Designing a minibinder for a DnaB-like helicase N-terminal domain

The target, an Acinetobacter baumannii protein containing this domain: MNYLHSVPTEQGVLVSLLSLADGVDQYIQRLSRDYFSGKHQIIFDAIKAIHDRGEQIDFILVWDEIKKNPLNLHHIDEQYMLTLNAEAPTLISTLEQHIEKLHRLMVRRK

The starting binder, 66 residues long: SSLVDTLESFVRRVVRRSSGSNSDGTRRVFRRVFKLLLRLLKRKGLSPEARRRLYPLAEEVRRRMR

Structure prediction before any mutation:
Amino acid sequence: MNYLHSVPTEQGVLVSLLSLADGVDQYIQRLSRDYFSGKHQIIFDAIKAIHDRGEQIDFILVWDEIKKNPLNLHHIDEQYMLTLNAEAPTLISTLEQHIEKLHRLMVRRK
Amino acid sequence: SSLVDTLESFVRRVVRRSSGSNSDGTRRVFRRVFKLLLRLLKRKGLSPEARRRLYPLAEEVRRRMR
Repeated sequence: MNYLHSVPTEQGVLVSLLSLADGVDQYIQRLSRDYFSGKHQIIFDAIKAIHDRGEQIDFILVWDEIKKNPLNLHHIDEQYMLTLNAEAPTLISTLEQHIEKLHRLMVRRK
Repeated sequence: SSLVDTLESFVRRVVRRSSGSNSDGTRRVFRRVFKLLLRLLKRKGLSPEARRRLYPLAEEVRRRMR
């Protein structure tokens, strides 16, 4: 039963990271790829790589980063990225609470 | 397919789903798409063909997000 990820929570955290103009560093430092499942790990890895280079995180840069490894394209496409960016609810006002939820789920999986 | 093709298809799907009426949720989707379209239109190296397709799409989305 509880070998679980919360897909909606993972989506909301990722889209919140894409939407933040400032202050994203504090949240990225608290996350790791283990908080996410499947294609969401690919998205987080791209966000982390852009952030670690000191670049501003945005949709176009994230998609360009994902495409650098063609093997990623077996798992994620432009349609998923657009749907995530356009339709997933942002969690900015409750982002810390949702990161804590992902942390608890990650701990339970171990 | 290209990002332009995918964006055009995405906008058409949102329009069909709304059945001609725009809820607050649908307007939020169009606002997020509009932000992305503006970022694409500002990219250096954007082909003239992509600009010709993206500009009218951005104008359509702008009308619908209000």

The site is mostly helical, with nonpolar target residues F59, I60, L82 and A86 among acidic D58, D64, E78 and E87. The binder's first helix lies along target residues 78 to 87, while its second runs from target A86 toward F59 and I60. All structures and binding changes here are computed, and none has been confirmed by measurement.

Each trial is compared with the parent sequence, the best design so far. Substitutions are always in the binder, and target residues are marked as such.

Trial 1. G20 sits in a loop, without lasting contact with the target. Does G20→P reduce binding?

Result: No, predicted binding holds. P20 also stays clear, and R39 picks up contact with target I60. The loop apparently tolerates a stiffer residue, but the parent sequence stays.

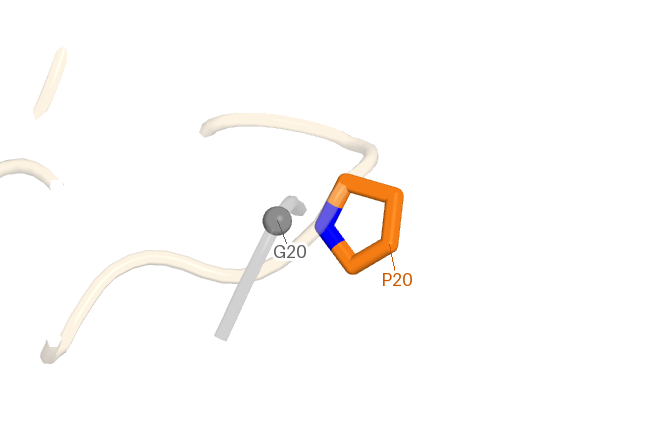
G20→P, with no target residue near enough to draw; close-ups show old side chains in gray, new ones in orange and target residues in blue. Dashes in these pictures mark polar contacts in a single prediction; the text follows the consensus of the predictions, so the two can differ.

Trial 2. Consider S1→T with L3→Q. S1 grazes target E78, while L3, in the first helix, rests against target E78 and L82 and makes a backbone hydrogen bond to E78. Does the pair raise, lower or preserve binding?

Result: It lowers predicted binding sharply, leaving no reliable placement on the target. Polar glutamine may replace leucine poorly, though T1 could contribute.

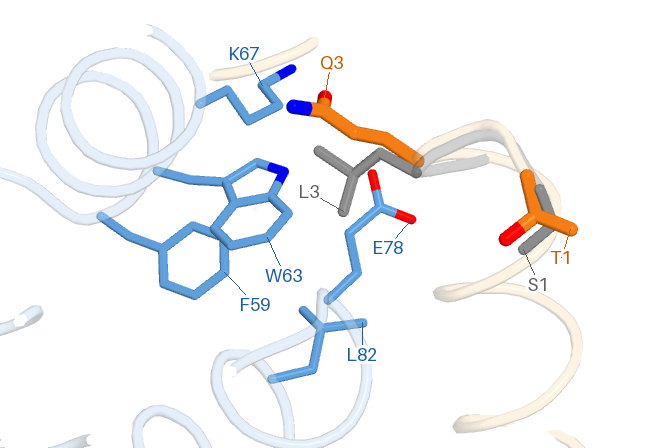
L3→Q and S1→T near target F59, E78 and L82.

Trial 3. L7, in the first helix, touches target L82. R43, in the loop after the second helix, lies against target I60 and forms a salt bridge with target D64. Estimate whether L7→M with R43→Q improves, impairs or maintains binding.

Result: It likely impairs binding severely, and the binder's position becomes uncertain. Glutamine cannot form a salt bridge and methionine is more flexible than leucine, so either could be responsible.

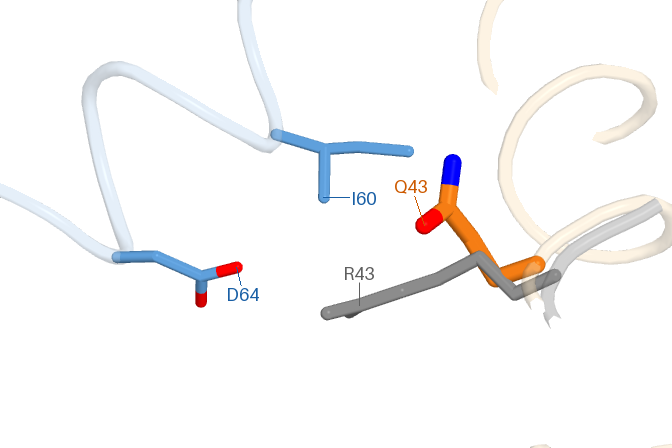
R43→Q beside target I60 and D64.

Trial 4. L7 contacts target L82, and R17, further along the first helix, pairs with target E87. Should L7→P with R17→K be considered a gain-of-binding variant?

Result: No, it is predicted to lose heavily, with no dependable bound structure. Lysine keeps the charge, so the likelier cause is proline, which disrupts a helix's hydrogen bonding.

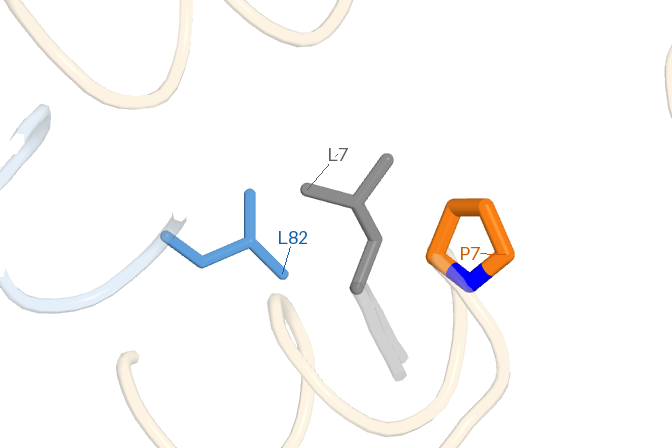
L7→P beside target L82.

Trial 5. S2 brushes target E78, and L40, in the second helix, leans on target I60. Is S2→K with L40→V something I'd regret ordering?

Result: Probably; predicted binding gets much worse, and no clear binding mode emerges. The shorter valine may fall short of target I60, though its effect cannot be separated from lysine's.

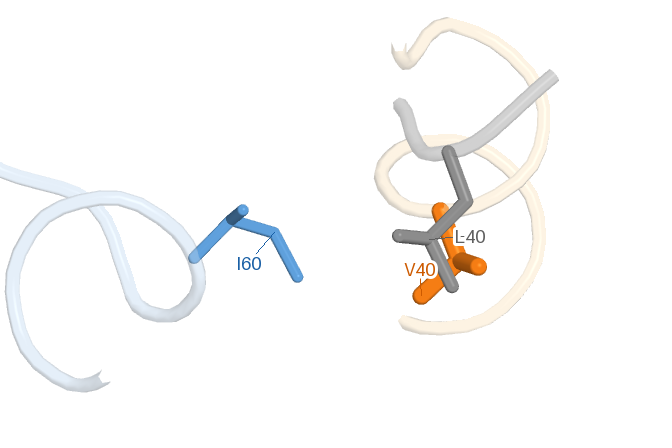
L40→V beside target I60.

Trial 6. F10, in the first helix, covers target T83, A86 and E87. L36, in the second, meets target F59 and I60. Does F10→Y with L36→V reduce binding?

Result: No, it increases predicted binding, and this becomes the parent sequence. Y10 keeps the ring's contacts and adds a hydrogen bond to target E87, while V36 retains only target F59. Tyrosine's hydroxyl plausibly suits the acidic neighbor, but neither substitution is tried alone.

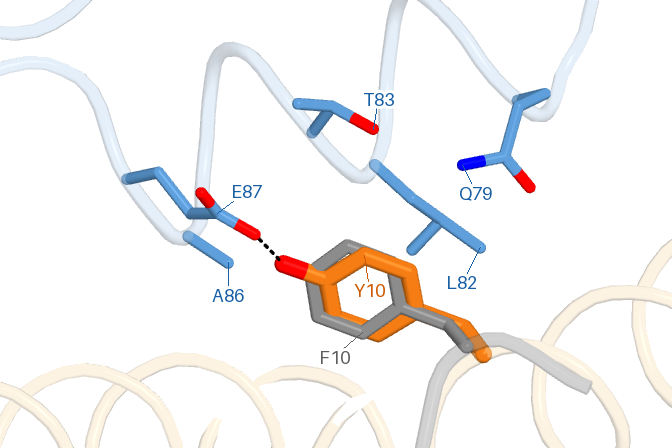
F10→Y among target Q79, L82, T83, A86 and E87.

Trial 7. Consider T6→Y with R32→Q. T6 hydrogen-bonds to target E78 and touches target Q79 and L82. R32, in the second helix, lies over target A86 and hydrogen-bonds to the target backbone at N85 and A88. Is binding raised, lowered or preserved?

Result: It is greatly lowered in the prediction, which cannot place the binder with confidence. Tyrosine may crowd the first helix's contact surface, and glutamine lacks arginine's reach.

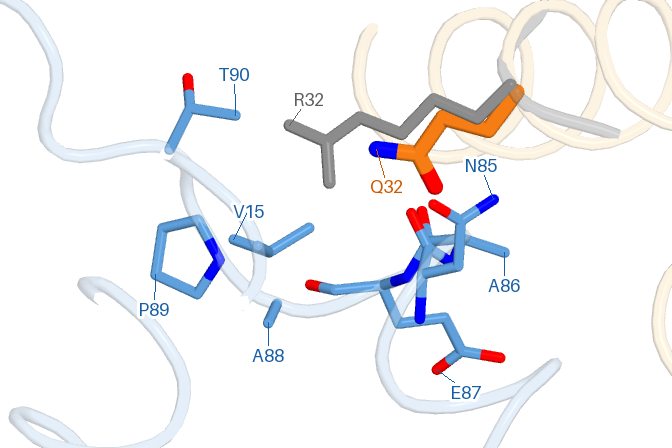
R32→Q near target N85, A86 and A88.

Trial 8. R17 forms a salt bridge with target E87. Estimate whether R17→S improves, impairs or maintains binding.

Result: It likely maintains binding, and the parent sequence is kept. S17 has no persistent contact, so the bridge appears dispensable. This strengthens the suspicion against proline in trial 4.

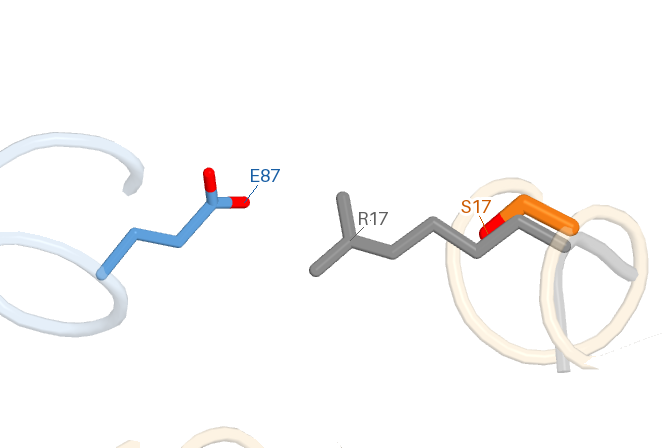
R17→S beside target E87.

Trial 9. R17 pairs with target E87, and R32 bonds to the target backbone on either side of A86. Should R17→H with R32→S be considered a gain-of-binding variant?

Result: No, the predicted loss is large, and the complex is poorly defined. Since position 17 tolerates serine, the likelier cause is S32, too short to reproduce arginine's hydrogen bonds.

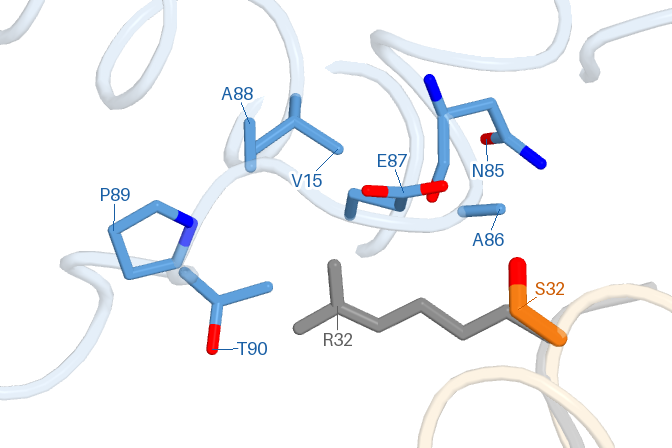
R32→S near target N85, A86 and A88.

Trial 10. L3 touches target E78 and makes a backbone hydrogen bond to it. V33, in the second helix, only skims target A86. Would I regret ordering L3→Y with V33→F?

Result: Probably; expected binding is far worse, with no trustworthy arrangement of the two proteins. Either added ring might overfill its space.

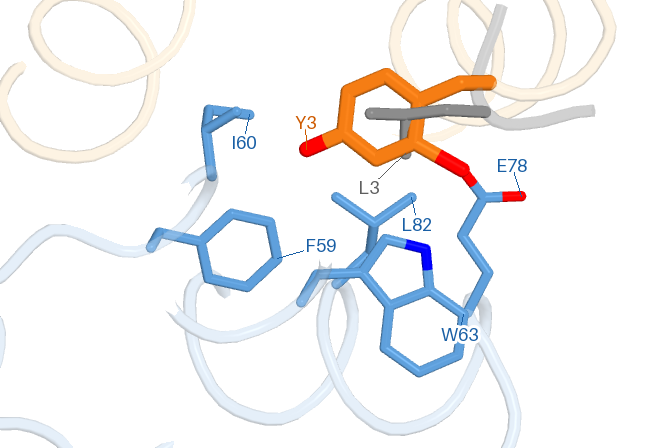
L3→Y near target F59, I60, W63, E78 and L82.

Trial 11. R13, in the first helix, now has only a glancing contact with target Q79. Does R13→K reduce binding?

Result: No, predicted binding increases, and K13 is carried forward. It makes no stable contact itself. L3 gains contact with target F59, while L3 and T6 lose their hydrogen bonds to target E78. These shifts do not clearly explain the gain.

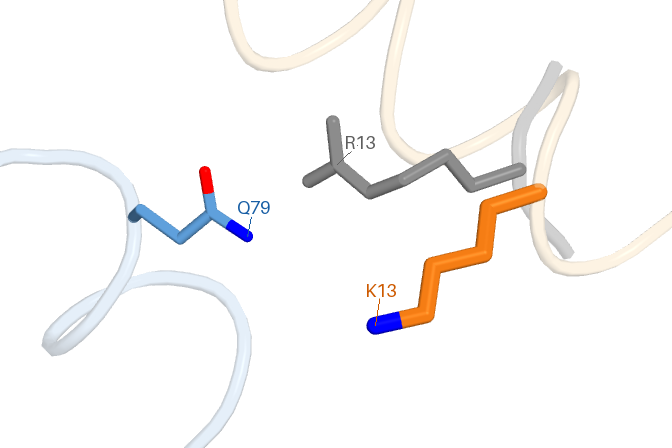
R13→K near target Q79.

Trial 12. Consider L3→P, replacing a leucine that now sits against target F59 and E78. Does it raise, lower or preserve binding?

Result: This substitution alone lowers predicted binding drastically, leaving the docking uncertain. Proline may alter the start of the helix, but the losses in variants carrying glutamine or tyrosine here also suggest that leucine's nonpolar shape matters.

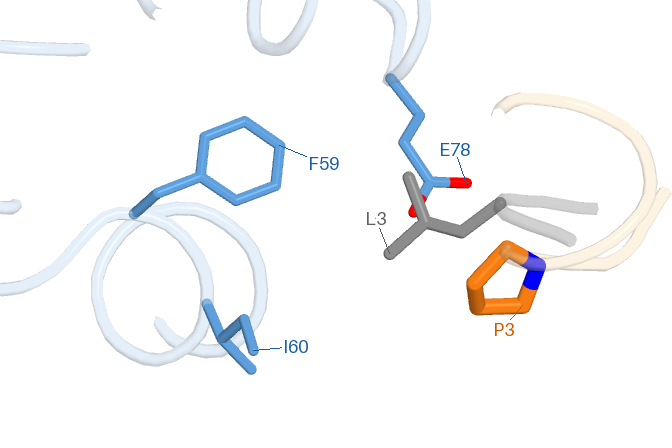
L3→P near target F59, I60 and E78.

Trial 13. T6 touches target E78 and Q79, while R43 contacts target I60 and pairs with target D64. Estimate whether T6→A with R43→K improves, impairs or maintains binding.

Result: It likely improves binding, and both enter the parent sequence. A6 rests on target E78 and makes a backbone hydrogen bond to target Q79. K43 keeps arginine's contacts, and Y10 no longer packs against target E87. Small, helix-favoring alanine may seat the helix better while lysine preserves the charge, though the credit cannot be divided.

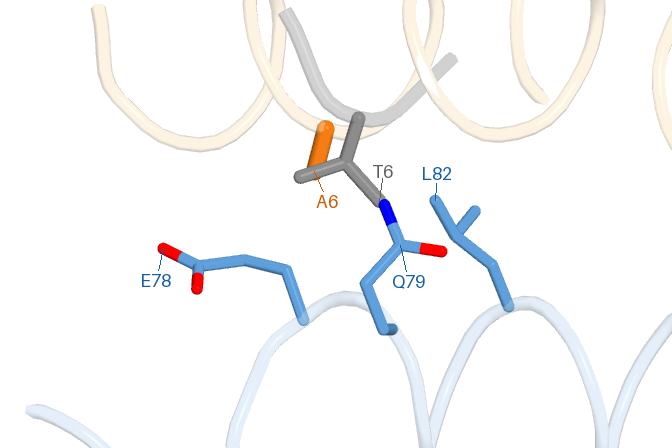
T6→A beside target E78, Q79 and L82.

Trial 14. R17 still pairs with target E87, and V36 touches target F59. Should R17→Q with V36→A be considered a gain-of-binding variant?

Result: No, predicted binding falls steeply, and no convincing complex forms. Given the tolerance for serine at 17, the likelier problem is that alanine leaves a gap beside target F59.

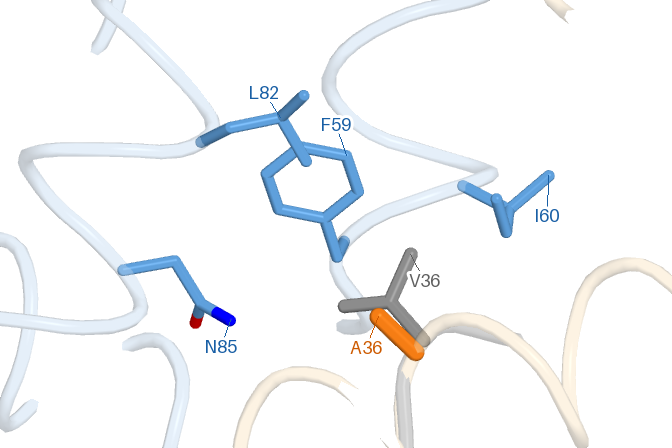
V36→A near target F59, I60, L82 and N85.

Trial 15. A6 sits close to target E78 and Q79, and L40 contacts target I60. Is A6→I with L40→H an order I'd regret?

Result: Probably; modelled binding is much worse, and the binder finds no settled position. Isoleucine may be too bulky, as tyrosine may have been at position 6, and histidine is a polar partner for nonpolar target I60.

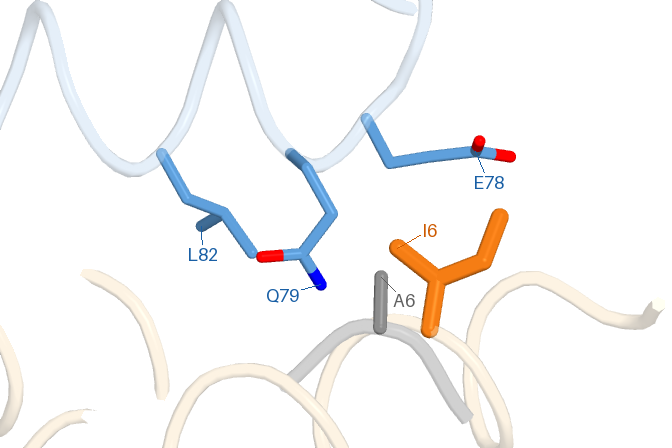
A6→I beside target E78, Q79 and L82.

Trial 16. R32 now hydrogen-bonds to target S19 and the backbone of target N85 while covering target A86. L40 rests against target I60. Does R32→L with L40→V reduce binding?

Result: Yes, it greatly reduces predicted binding, and the binder sits differently. L32 lies against target L82, A86 and E87, while V40 loses regular contact. Leucine's side chain cannot hydrogen-bond, so the substitutions may each remove an anchor.

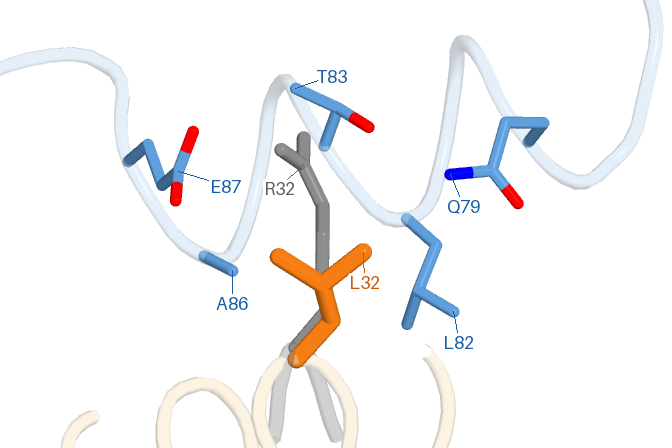
R32→L with target Q79, L82, T83, A86 and E87.

Trial 17. Consider V29→I, where the second helix meets target A86 and E87. Does it raise, lower or preserve binding?

Result: It preserves predicted binding, and the parent sequence stands. I29 touches the same residues, suggesting that the extra carbon fits but adds little.

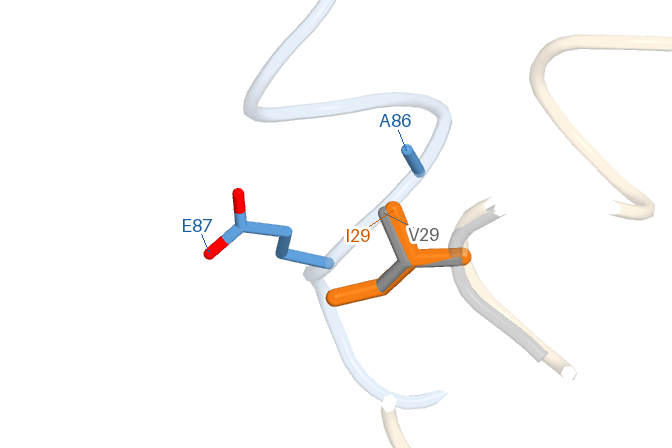
V29→I beside target A86 and E87.

Trial 18. R39, in the second helix, contacts target I60 and forms a salt bridge with target D58. Estimate whether R39→E improves, impairs or maintains binding.

Result: It likely maintains binding, so it is not adopted. E39 sits against the like charge of target D58 but hydrogen-bonds to the backbone of target F59, which may compensate. K43 leaves target I60 and nears positive target K67, and V29 loses contact with target E87.

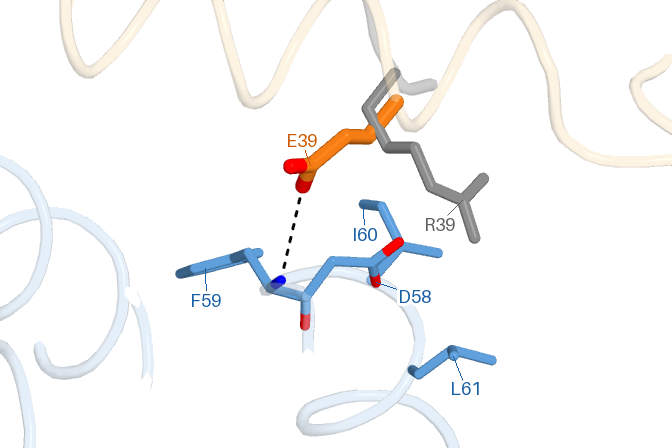
R39→E among target D58, F59, I60 and L61.

Trial 19. L3 touches target E78, and R32 bonds to target S19 and the backbone of target N85. Should L3→A with R32→K be considered a gain-of-binding variant?

Result: No, it is predicted to lose badly, with no reliable bound model. Alanine removes most of leucine's surface, and lysine keeps arginine's charge but lacks its broad hydrogen-bonding head. Either might explain the loss.

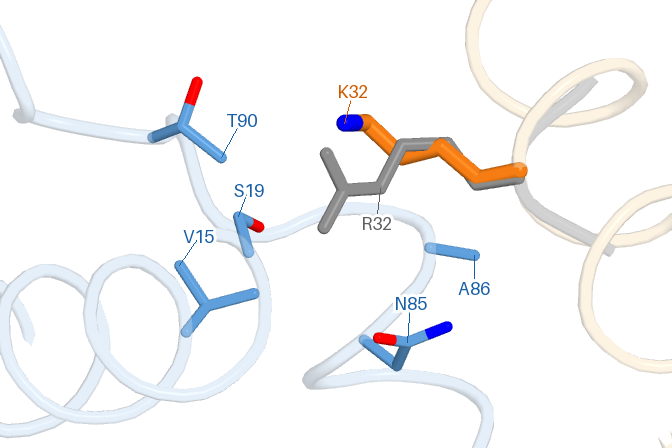
R32→K near target V15, S19, N85, A86 and T90.

The best design comes from trial 13 and carries T6→A, F10→Y, R13→K, L36→V and R43→K. It is predicted to bind far better than the starting binder, with a confidently modelled interface.

Its sequence: SSLVDALESYVRKVVRRSSGSNSDGTRRVFRRVFKVLLRLLKKKGLSPEARRRLYPLAEEVRRRMR

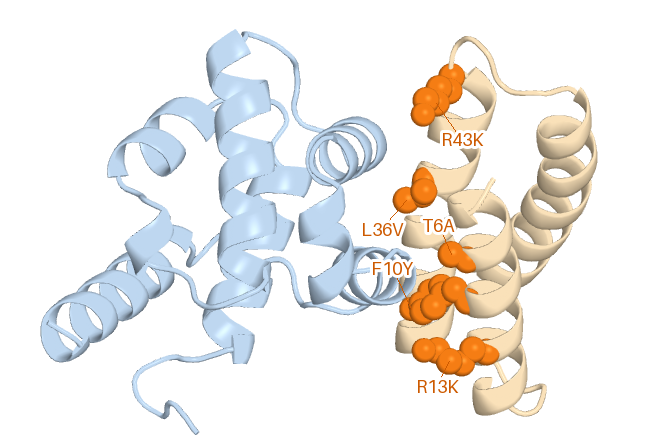
The final complex, with the target in pale blue, the binder in pale orange and side chains that differ from the start as orange spheres.

Against this target, the predictions favor two helices that cover the nonpolar patches and hydrogen-bond at their edges. On the first, they favor leucine at 3 and 7 against target E78 and L82, a small residue at 6, and tyrosine at 10 to cover target L82, T83 and A86 and bond to target E87. On the second, they favor arginine at 32 reaching target S19 and the N85 backbone, valine at 36 against target F59, and leucine at 40 against target I60. Just beyond, a positive residue at 43 pairs with target D64. Most of these preferences are inferred from paired substitutions.

Lysine is favored over arginine at 13, for unclear reasons. There is latitude at 20 and 29, and the salt bridges from 17 and 39 each appear dispensable. The predictions argue against proline in the first helix, bulk at 6, alanine at 36, and replacing L3, R32 or L40.